# Mutations at the interface of a nanobody with mitomycin resistance protein

A helical methionine of the target, mitomycin resistance protein, forms a hydrophobic patch with a proline, a tyrosine and a leucine. Beside it runs a loop with exposed backbone, flanked by acidic side chains.

Target sequence: MSSPDRRDDTTGQTDLLELANVGPAVARHLARVGITRTGQLAGLDPVELYDRLCALDGRRYDPCLLDTFMSAVEQADGGPARPWWDYTAGRKRLLSERVR

Starting nanobody: QVQLVESGGGLVQAGGSLRLSCAASGFTVSTTNAHWYRQAPGKEREWVAAITAKRGKIHYADSVKGRFTISRDNAKNTVYLQMNSLKPEDTAVYYCNVRIRRGKYYATDYWGQGTQVTVSA

Structure prediction before any mutation:
Amino acid sequence: MSSPDRRDDTTGQTDLLELANVGPAVARHLARVGITRTGQLAGLDPVELYDRLCALDGRRYDPCLLDTFMSAVEQADGGPARPWWDYTAGRKRLLSERVR
Amino acid sequence: QVQLVESGGGLVQAGGSLRLSCAASGFTVSTTNAHWYRQAPGKEREWVAAITAKRGKIHYADSVKGRFTISRDNAKNTVYLQMNSLKPEDTAVYYCNVRIRRGKYYATDYWGQGTQVTVSA
Repeated sequence: MSSPDRRDDTTGQTDLLELANVGPAVARHLARVGITRTGQLAGLDPVELYDRLCALDGRRYDPCLLDTFMSAVEQADGGPARPWWDYTAGRKRLLSERVR
Repeated sequence: QVQLVESGGGLVQAGGSLRLSCAASGFTVSTTNAHWYRQAPGKEREWVAAITAKRGKIHYADSVKGRFTISRDNAKNTVYLQMNSLKPEDTAVYYCNVRIRRGKYYATDYWGQGTQVTVSA
């Protein structure tokens, strides 16, 4: 059986795909945790958002997804578009502080 | 101490207008990301609009774009939602939400108690 249907002609209503580092797969993850518009990301805690997705699916996603969430939130806040790997060092420090 | 007090709700006929206020104390509203949400009976809370910190980037939900305007008066430490061309489906309790950053990524949510908006046909 084939994969779930994906239309090239999205509704044109979601602005998430306009964010740097956000493609259809990331946008789908965001929608599953209630984020369908960029403005909903403004001021959000990206770690909390990542934790919510993991809890919803009962699994841990690749930590680079958290890097993309950090980027998406910064852009929604009005910050610059940066490559997702610019967030990796900050993410590792953040998660290291939580474990201790 | 952080406080948010919404006001300006009420009963209005379809096509009418209301202006909601969210008066903030205990922090400077221009340094936060402020949001309006709404919740109709029996439905999940729905995001409506946002205005970001100091530079004031503005976002709207599709259902309200062109009819609602979010704004901020920094001298009064207050966030507003001007609602024009109101429809019965806009009936809900409207909540002010602010998100205050405590570090580069860490943020804390604060919510008001809400103000009822009822739009009659």

All structures and outcomes here are computed predictions, not laboratory measurements. Residues are numbered sequentially along each chain, not by an antibody scheme.

In the starting design, binder Asn33, His35, Arg99 and Arg101 engage the target's Ala42–Leu44 loop, while Tyr105 in CDR3 rests on the hydrophobic patch. Binder Trp47, His59 and Asp62 meet the target around Arg37–Gln40. Every mutation is in the binder, and each design is built from and compared with the best design so far.

## Ile100→Arg

Ile100→Arg is predicted to bind more tightly and is carried forward. Neither side chain at this CDR3 position makes a lasting contact with the target, so the contacts do not explain the gain.

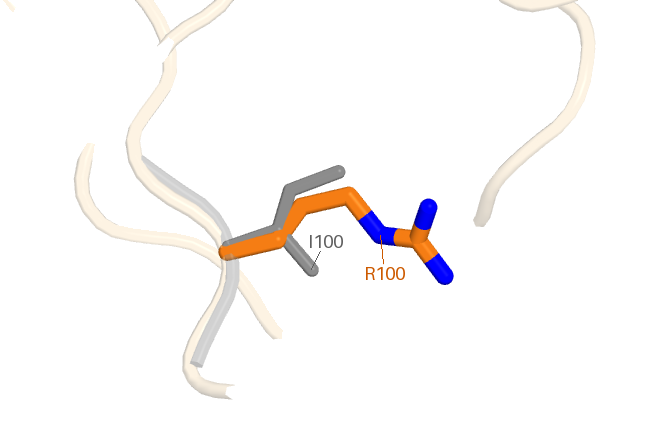
Ile100→Arg, with the old side chain gray and the new one orange; target residues, blue in close-ups, are too distant to appear here. These views use one predicted model apiece and draw its polar contacts as dashes; only those that persist from model to model count as bonds in the text.

## Thr32→Val + Ala53→Pro + Ile58→Thr + Tyr105→Phe

With Thr32→Val + Ala53→Pro + Ile58→Thr + Tyr105→Phe, the nanobody is predicted to bind more weakly. Binder positions 32 and 58 stay off the interface, and Pro53 only grazes target Asp77. Phe105 keeps target Pro46 and Met70 but exchanges Leu94 for Tyr87, while binder His59 loses its hydrogen bond to the target's Ala76 backbone. No single mutation can be blamed, and none is kept.

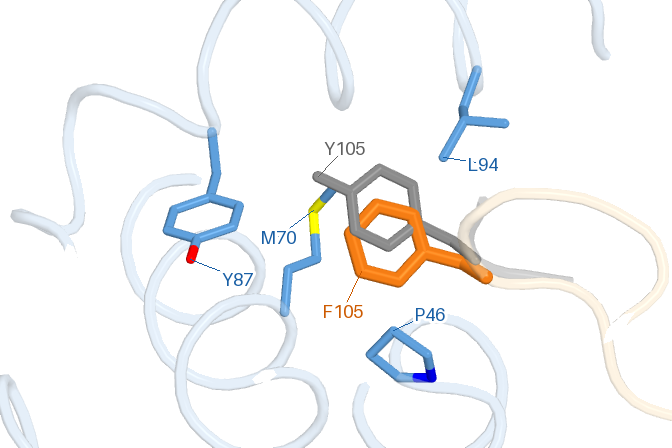
Tyr105→Phe with target Pro46, Met70, Tyr87 and Leu94.

## Tyr105→Trp

Tyr105→Trp tightens predicted binding and joins Arg100 in the best design so far. Tryptophan retains the contacts with target Pro46, Met70 and Leu94 and adds Tyr87. Its larger ring system probably covers more of the hydrophobic patch.

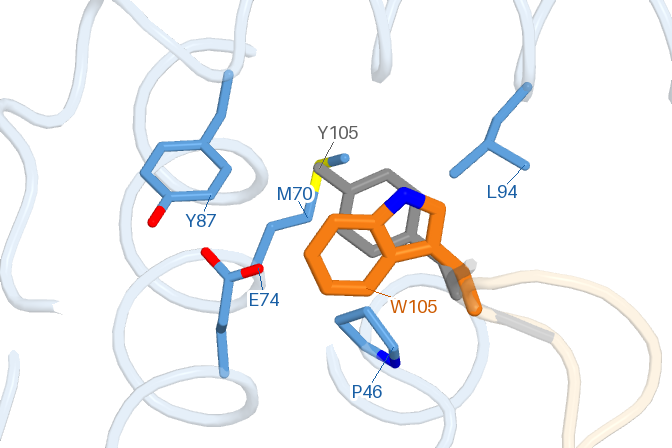
Tyr105→Trp with target Pro46, Met70, Glu74, Tyr87 and Leu94.

## Asn33→Tyr + Arg99→Tyr + Lys104→Asn + Trp105→Lys

The combination Asn33→Tyr + Arg99→Tyr + Lys104→Asn + Trp105→Lys is predicted to bind far more weakly. The complex cannot be modelled reliably, leaving the new contacts unknown. Losing Arg99, which bonded to the target backbone, and Trp105, which covered the patch, could each be costly, but this design does not separate the effects.

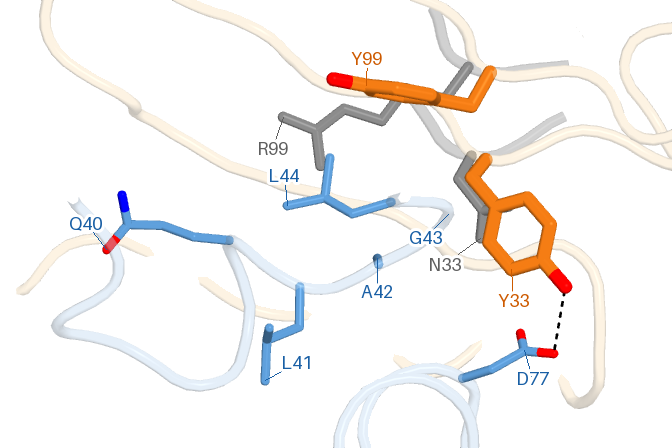
Arg99→Tyr and Asn33→Tyr with target Gln40–Leu44 and Asp77.

## Trp105→Val

Predicted binding is much weaker with Trp105→Val. Valine touches target Arg98 instead of the patch, and binder Arg101 loses its salt bridge to target Asp77. New CDR2 contacts with target Asp77 and Gly78 apparently do not compensate. Valine is likely too small to span the patch.

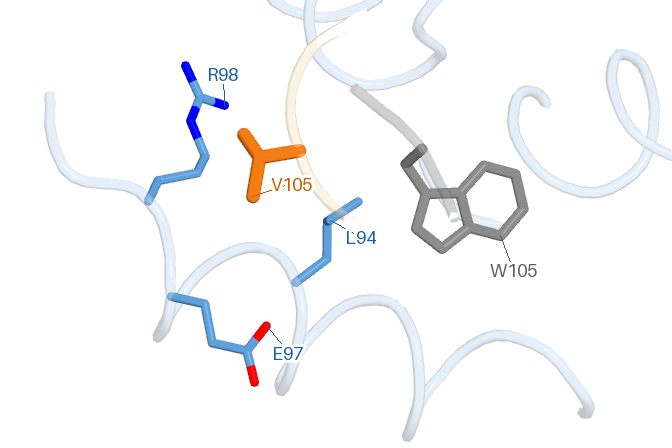
Trp105→Val with target Leu94, Glu97 and Arg98, the old binder laid onto the new pose.

## Trp105→Arg

The Trp105→Arg design is expected to bind far more weakly. Of the target patch, arginine reaches only Leu94, and the salt bridge from binder Arg101 to target Asp77 again disappears. A long, charged chain seems a poor substitute for a broad nonpolar face.

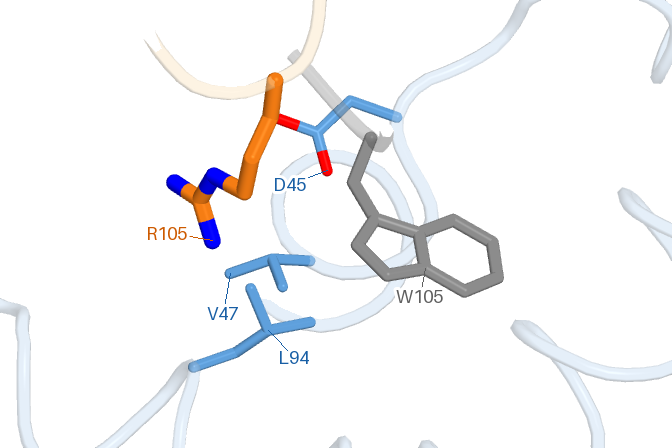
Trp105→Arg with target Asp45, Val47 and Leu94, the old binder laid onto the new pose.

## Ala50→Leu

Ala50→Leu sharply weakens predicted binding. This CDR2 alanine lightly touches target Gly39, and with leucine the nanobody has no dependable placement on the target. There may be little room for more than a methyl group.

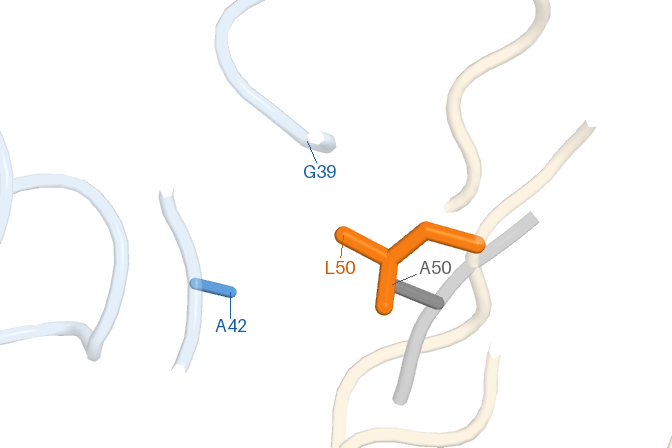
Ala50→Leu with target Gly39 and Ala42.

## Arg99→Val

With Arg99→Val, the nanobody is predicted to bind much more weakly. Arginine reaches from CDR3 to hydrogen-bond with the backbone of target Gln40 and Ala42, and lies along Gly43 and Leu44. The valine design yields no trustworthy complex, plausibly because valine lacks both the reach and the charged tip.

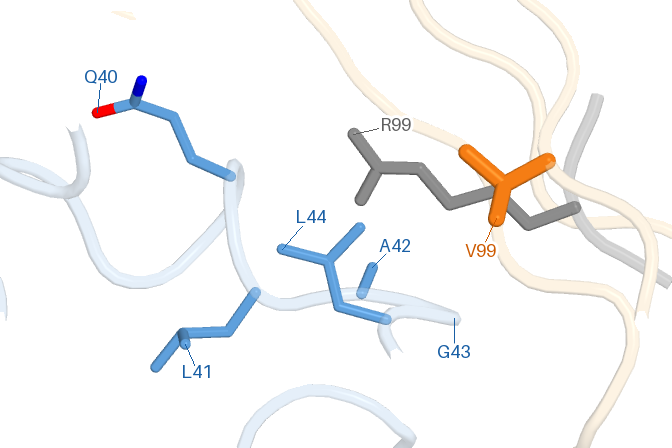
Arg99→Val with target Gln40–Leu44.

## Thr52→Ile + His59→Tyr + Arg101→Gln + Tyr106→Phe

Together, Thr52→Ile + His59→Tyr + Arg101→Gln + Tyr106→Phe make predicted binding far weaker. Ile52 adds a contact with target Ala42, Tyr59 preserves the bond to the target's Ala76 backbone, and Phe106 shifts from target Leu94 to Arg98. Gln101 gives up arginine's salt bridge to target Asp77 and its bond to the Leu44 backbone. That loss is a plausible cause, although it is not tested alone.

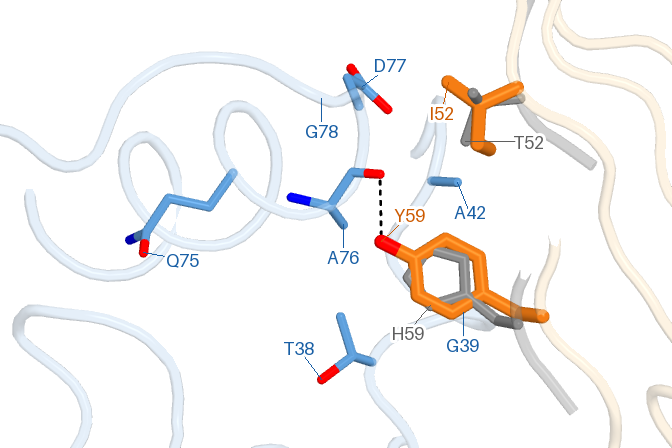
His59→Tyr and Thr52→Ile with target Thr38, Gly39, Ala42 and Gln75–Gly78.

## Trp105→Phe

Trp105→Phe is predicted to bind far more weakly. Phenylalanine still touches target Pro46, Met70, Tyr87 and Leu94, so the contacts do not account for the drop. The smaller ring may cover the same residues less completely.

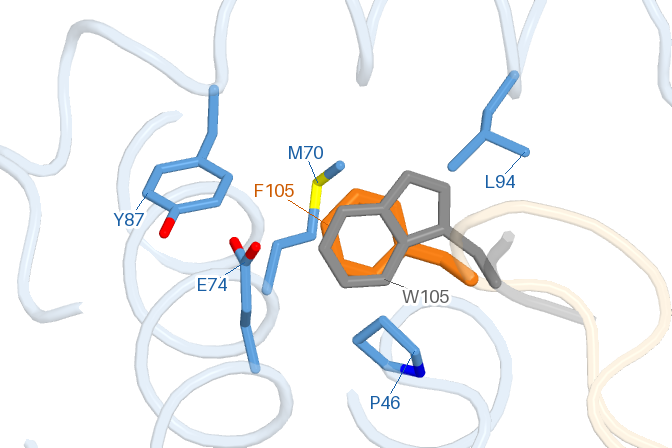
Trp105→Phe with target Pro46, Met70, Glu74, Tyr87 and Leu94.

## His59→Leu

Much weaker binding is predicted for His59→Leu. The CDR2 histidine sits against target Gly39 and hydrogen-bonds to the Ala76 backbone. Leucine's side chain cannot form that bond, which may be why no reliable bound arrangement emerges.

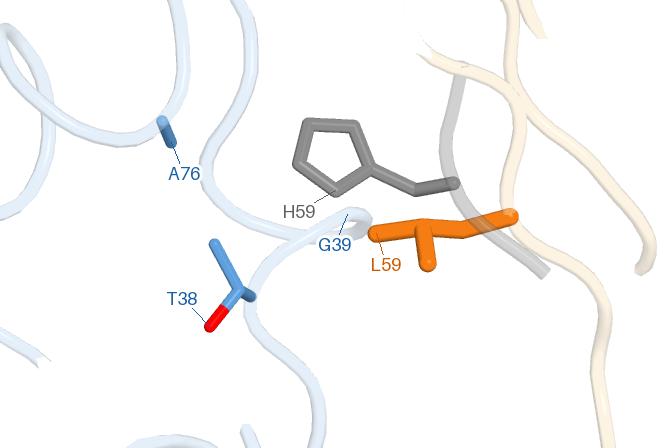
His59→Leu with target Thr38, Gly39 and Ala76.

## Trp105→Ile

The Trp105→Ile design is expected to bind much more weakly. Isoleucine retains only target Leu94, and binder Arg101 loses target Gly43 and its salt bridge to Asp77. Valine and arginine at position 105 cause the same losses at Arg101, suggesting that a ring on the patch helps position the rest of CDR3.

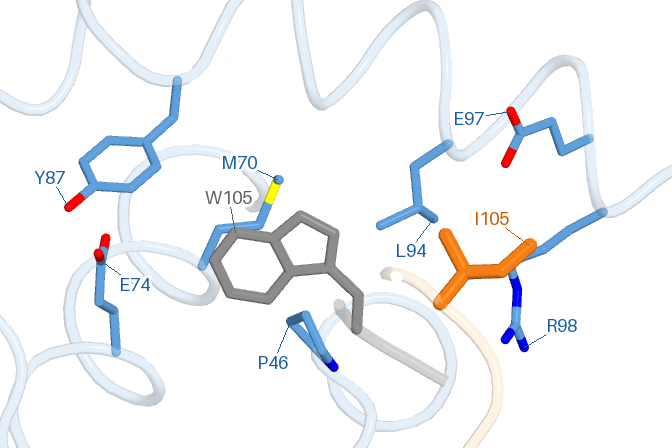
Trp105→Ile with target residues including Pro46, Met70, Tyr87 and Leu94.

## Ala107→Ser

Ala107→Ser leaves predicted binding essentially unchanged, so alanine stays. This CDR3 alanine skims target Gly43, Leu44 and Asp45, whereas serine hydrogen-bonds to the Gly43 backbone. The new bond may only repay the cost of taking the hydroxyl out of water.

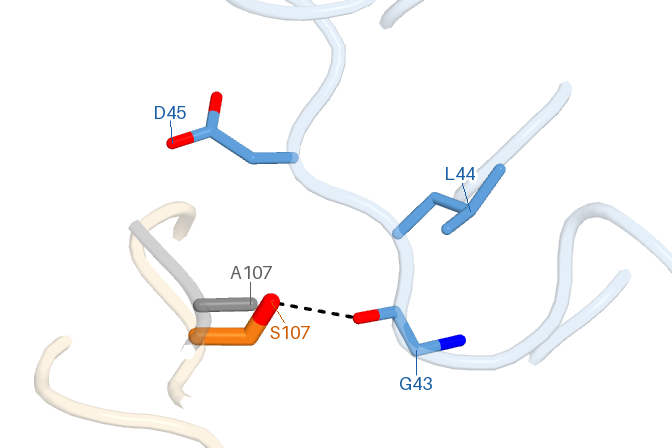
Ala107→Ser with target Gly43, Leu44 and Asp45.

## Ala50→Trp

With Ala50→Trp, predicted binding is far weaker. The nanobody's position on the target becomes uncertain, as it does with leucine. A bulky indole probably cannot fit where alanine approaches target Gly39.

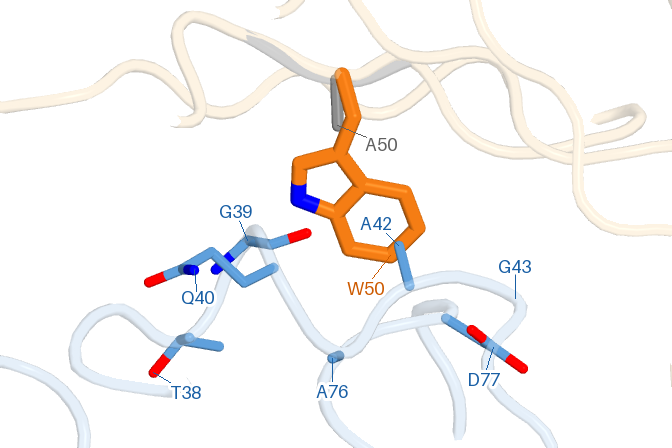
Ala50→Trp laid onto the earlier design's pose, with target residues including Gly39, Ala42 and Asp77.

## His35→Asp

His35→Asp is predicted to bind far more weakly. The CDR1 histidine contacts target Gln40 and Ala42 and hydrogen-bonds to the Ala42 backbone, while aspartate gives no well-defined complex. A shorter, negative side chain is likely a poor partner for backbone carbonyls.

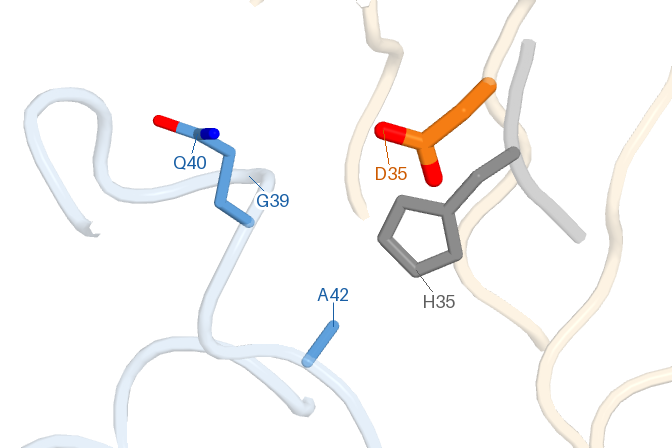
His35→Asp with target Gly39, Gln40 and Ala42.

## Ala50→Glu

Ala50→Glu greatly weakens predicted binding. Again, no credible complex is obtained. Burying a charge near target Gly39 may contribute, but added size is what glutamate shares with leucine and tryptophan, making crowding the simplest inference.

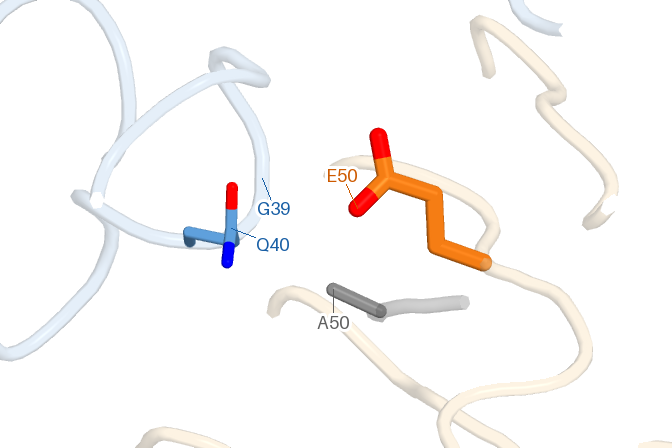
Ala50→Glu with target Gly39 and Gln40.

## Asn33→Phe + Arg99→Lys + Lys104→Arg + Tyr106→Arg

The combination Asn33→Phe + Arg99→Lys + Lys104→Arg + Tyr106→Arg is predicted to bind more tightly and becomes the best design so far. Phe33 keeps target Ala42 and Gly43 and also reaches Asp77. Lys99 remains against target Gly43 and Leu44, without arginine's hydrogen bonds to the backbone.

Arg104 forms a salt bridge with target Glu74, which lysine only brushed. Arg106 keeps target Leu94, adds Val47 and forms a salt bridge with Asp45, which also gains a hydrogen bond from the backbone of binder Ala107. Better pairing with the acidic residues may explain the gain, but no mutation can be credited individually.

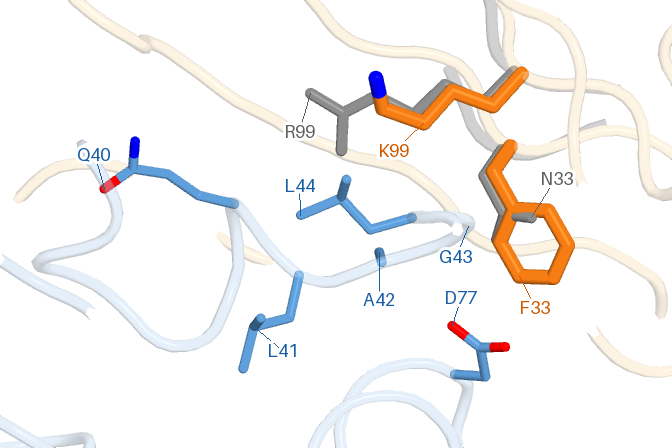
Arg99→Lys and Asn33→Phe with target Gln40–Leu44 and Asp77.

## Ala107→Trp

The Ala107→Trp design is predicted to bind far more weakly. Tryptophan lies along target Gly43–Asp45 and bonds to the Gly43 backbone, but the hydrogen bond to Asp45 is lost. Binder Arg101 also loses its hold on target Gly43 and Leu44, and binder His35 parts from target Gln40. The large ring appears to gain contacts at its neighbours' expense.

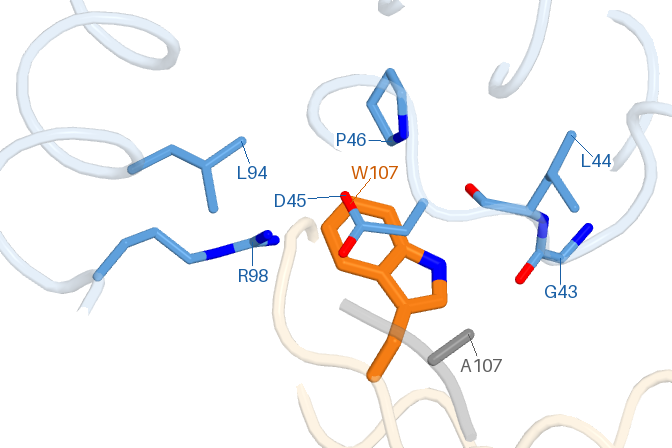
Ala107→Trp with target Gly43–Pro46, Leu94 and Arg98.

## Final design and the preferences of the site

The best design overall carries Asn33→Phe + Arg99→Lys + Ile100→Arg + Lys104→Arg + Tyr105→Trp + Tyr106→Arg. It is predicted to bind far more tightly than the starting nanobody, and its interface is modelled with confidence.

Final sequence: QVQLVESGGGLVQAGGSLRLSCAASGFTVSTTFAHWYRQAPGKEREWVAAITAKRGKIHYADSVKGRFTISRDNAKNTVYLQMNSLKPEDTAVYYCNVKRRRGRWRATDYWGQGTQVTVSA

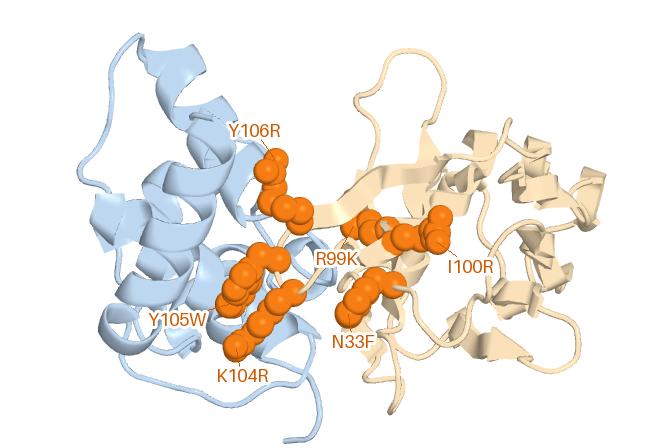
The final complex, with the target pale blue, the binder pale orange and side chains that differ from the start as orange spheres.

The predictions favor tryptophan at binder position 105, covering target Pro46, Met70, Tyr87 and Leu94. Around it they favor long, basic side chains: Arg101, Arg104 and Arg106 pair with target Asp77, Glu74 and Asp45, respectively, and lysine or arginine at 99 lies along the target loop. Support for those salt bridges, and for binder Lys99 and Phe33, comes from combined mutations. Binder Arg100 is favored without a clear contact.

The predictions also favor keeping binder His35 and His59, which hydrogen-bond to the target backbone, along with alanine at 50 and alanine or serine at 107. Framework Trp47 and Asp62 contact target Arg37 but are untested. The changes to avoid in the binder are replacing Trp105, adding bulk at 50 or 107, placing a short nonpolar residue at 99, and removing the hydrogen-bond donors at 35 and 59.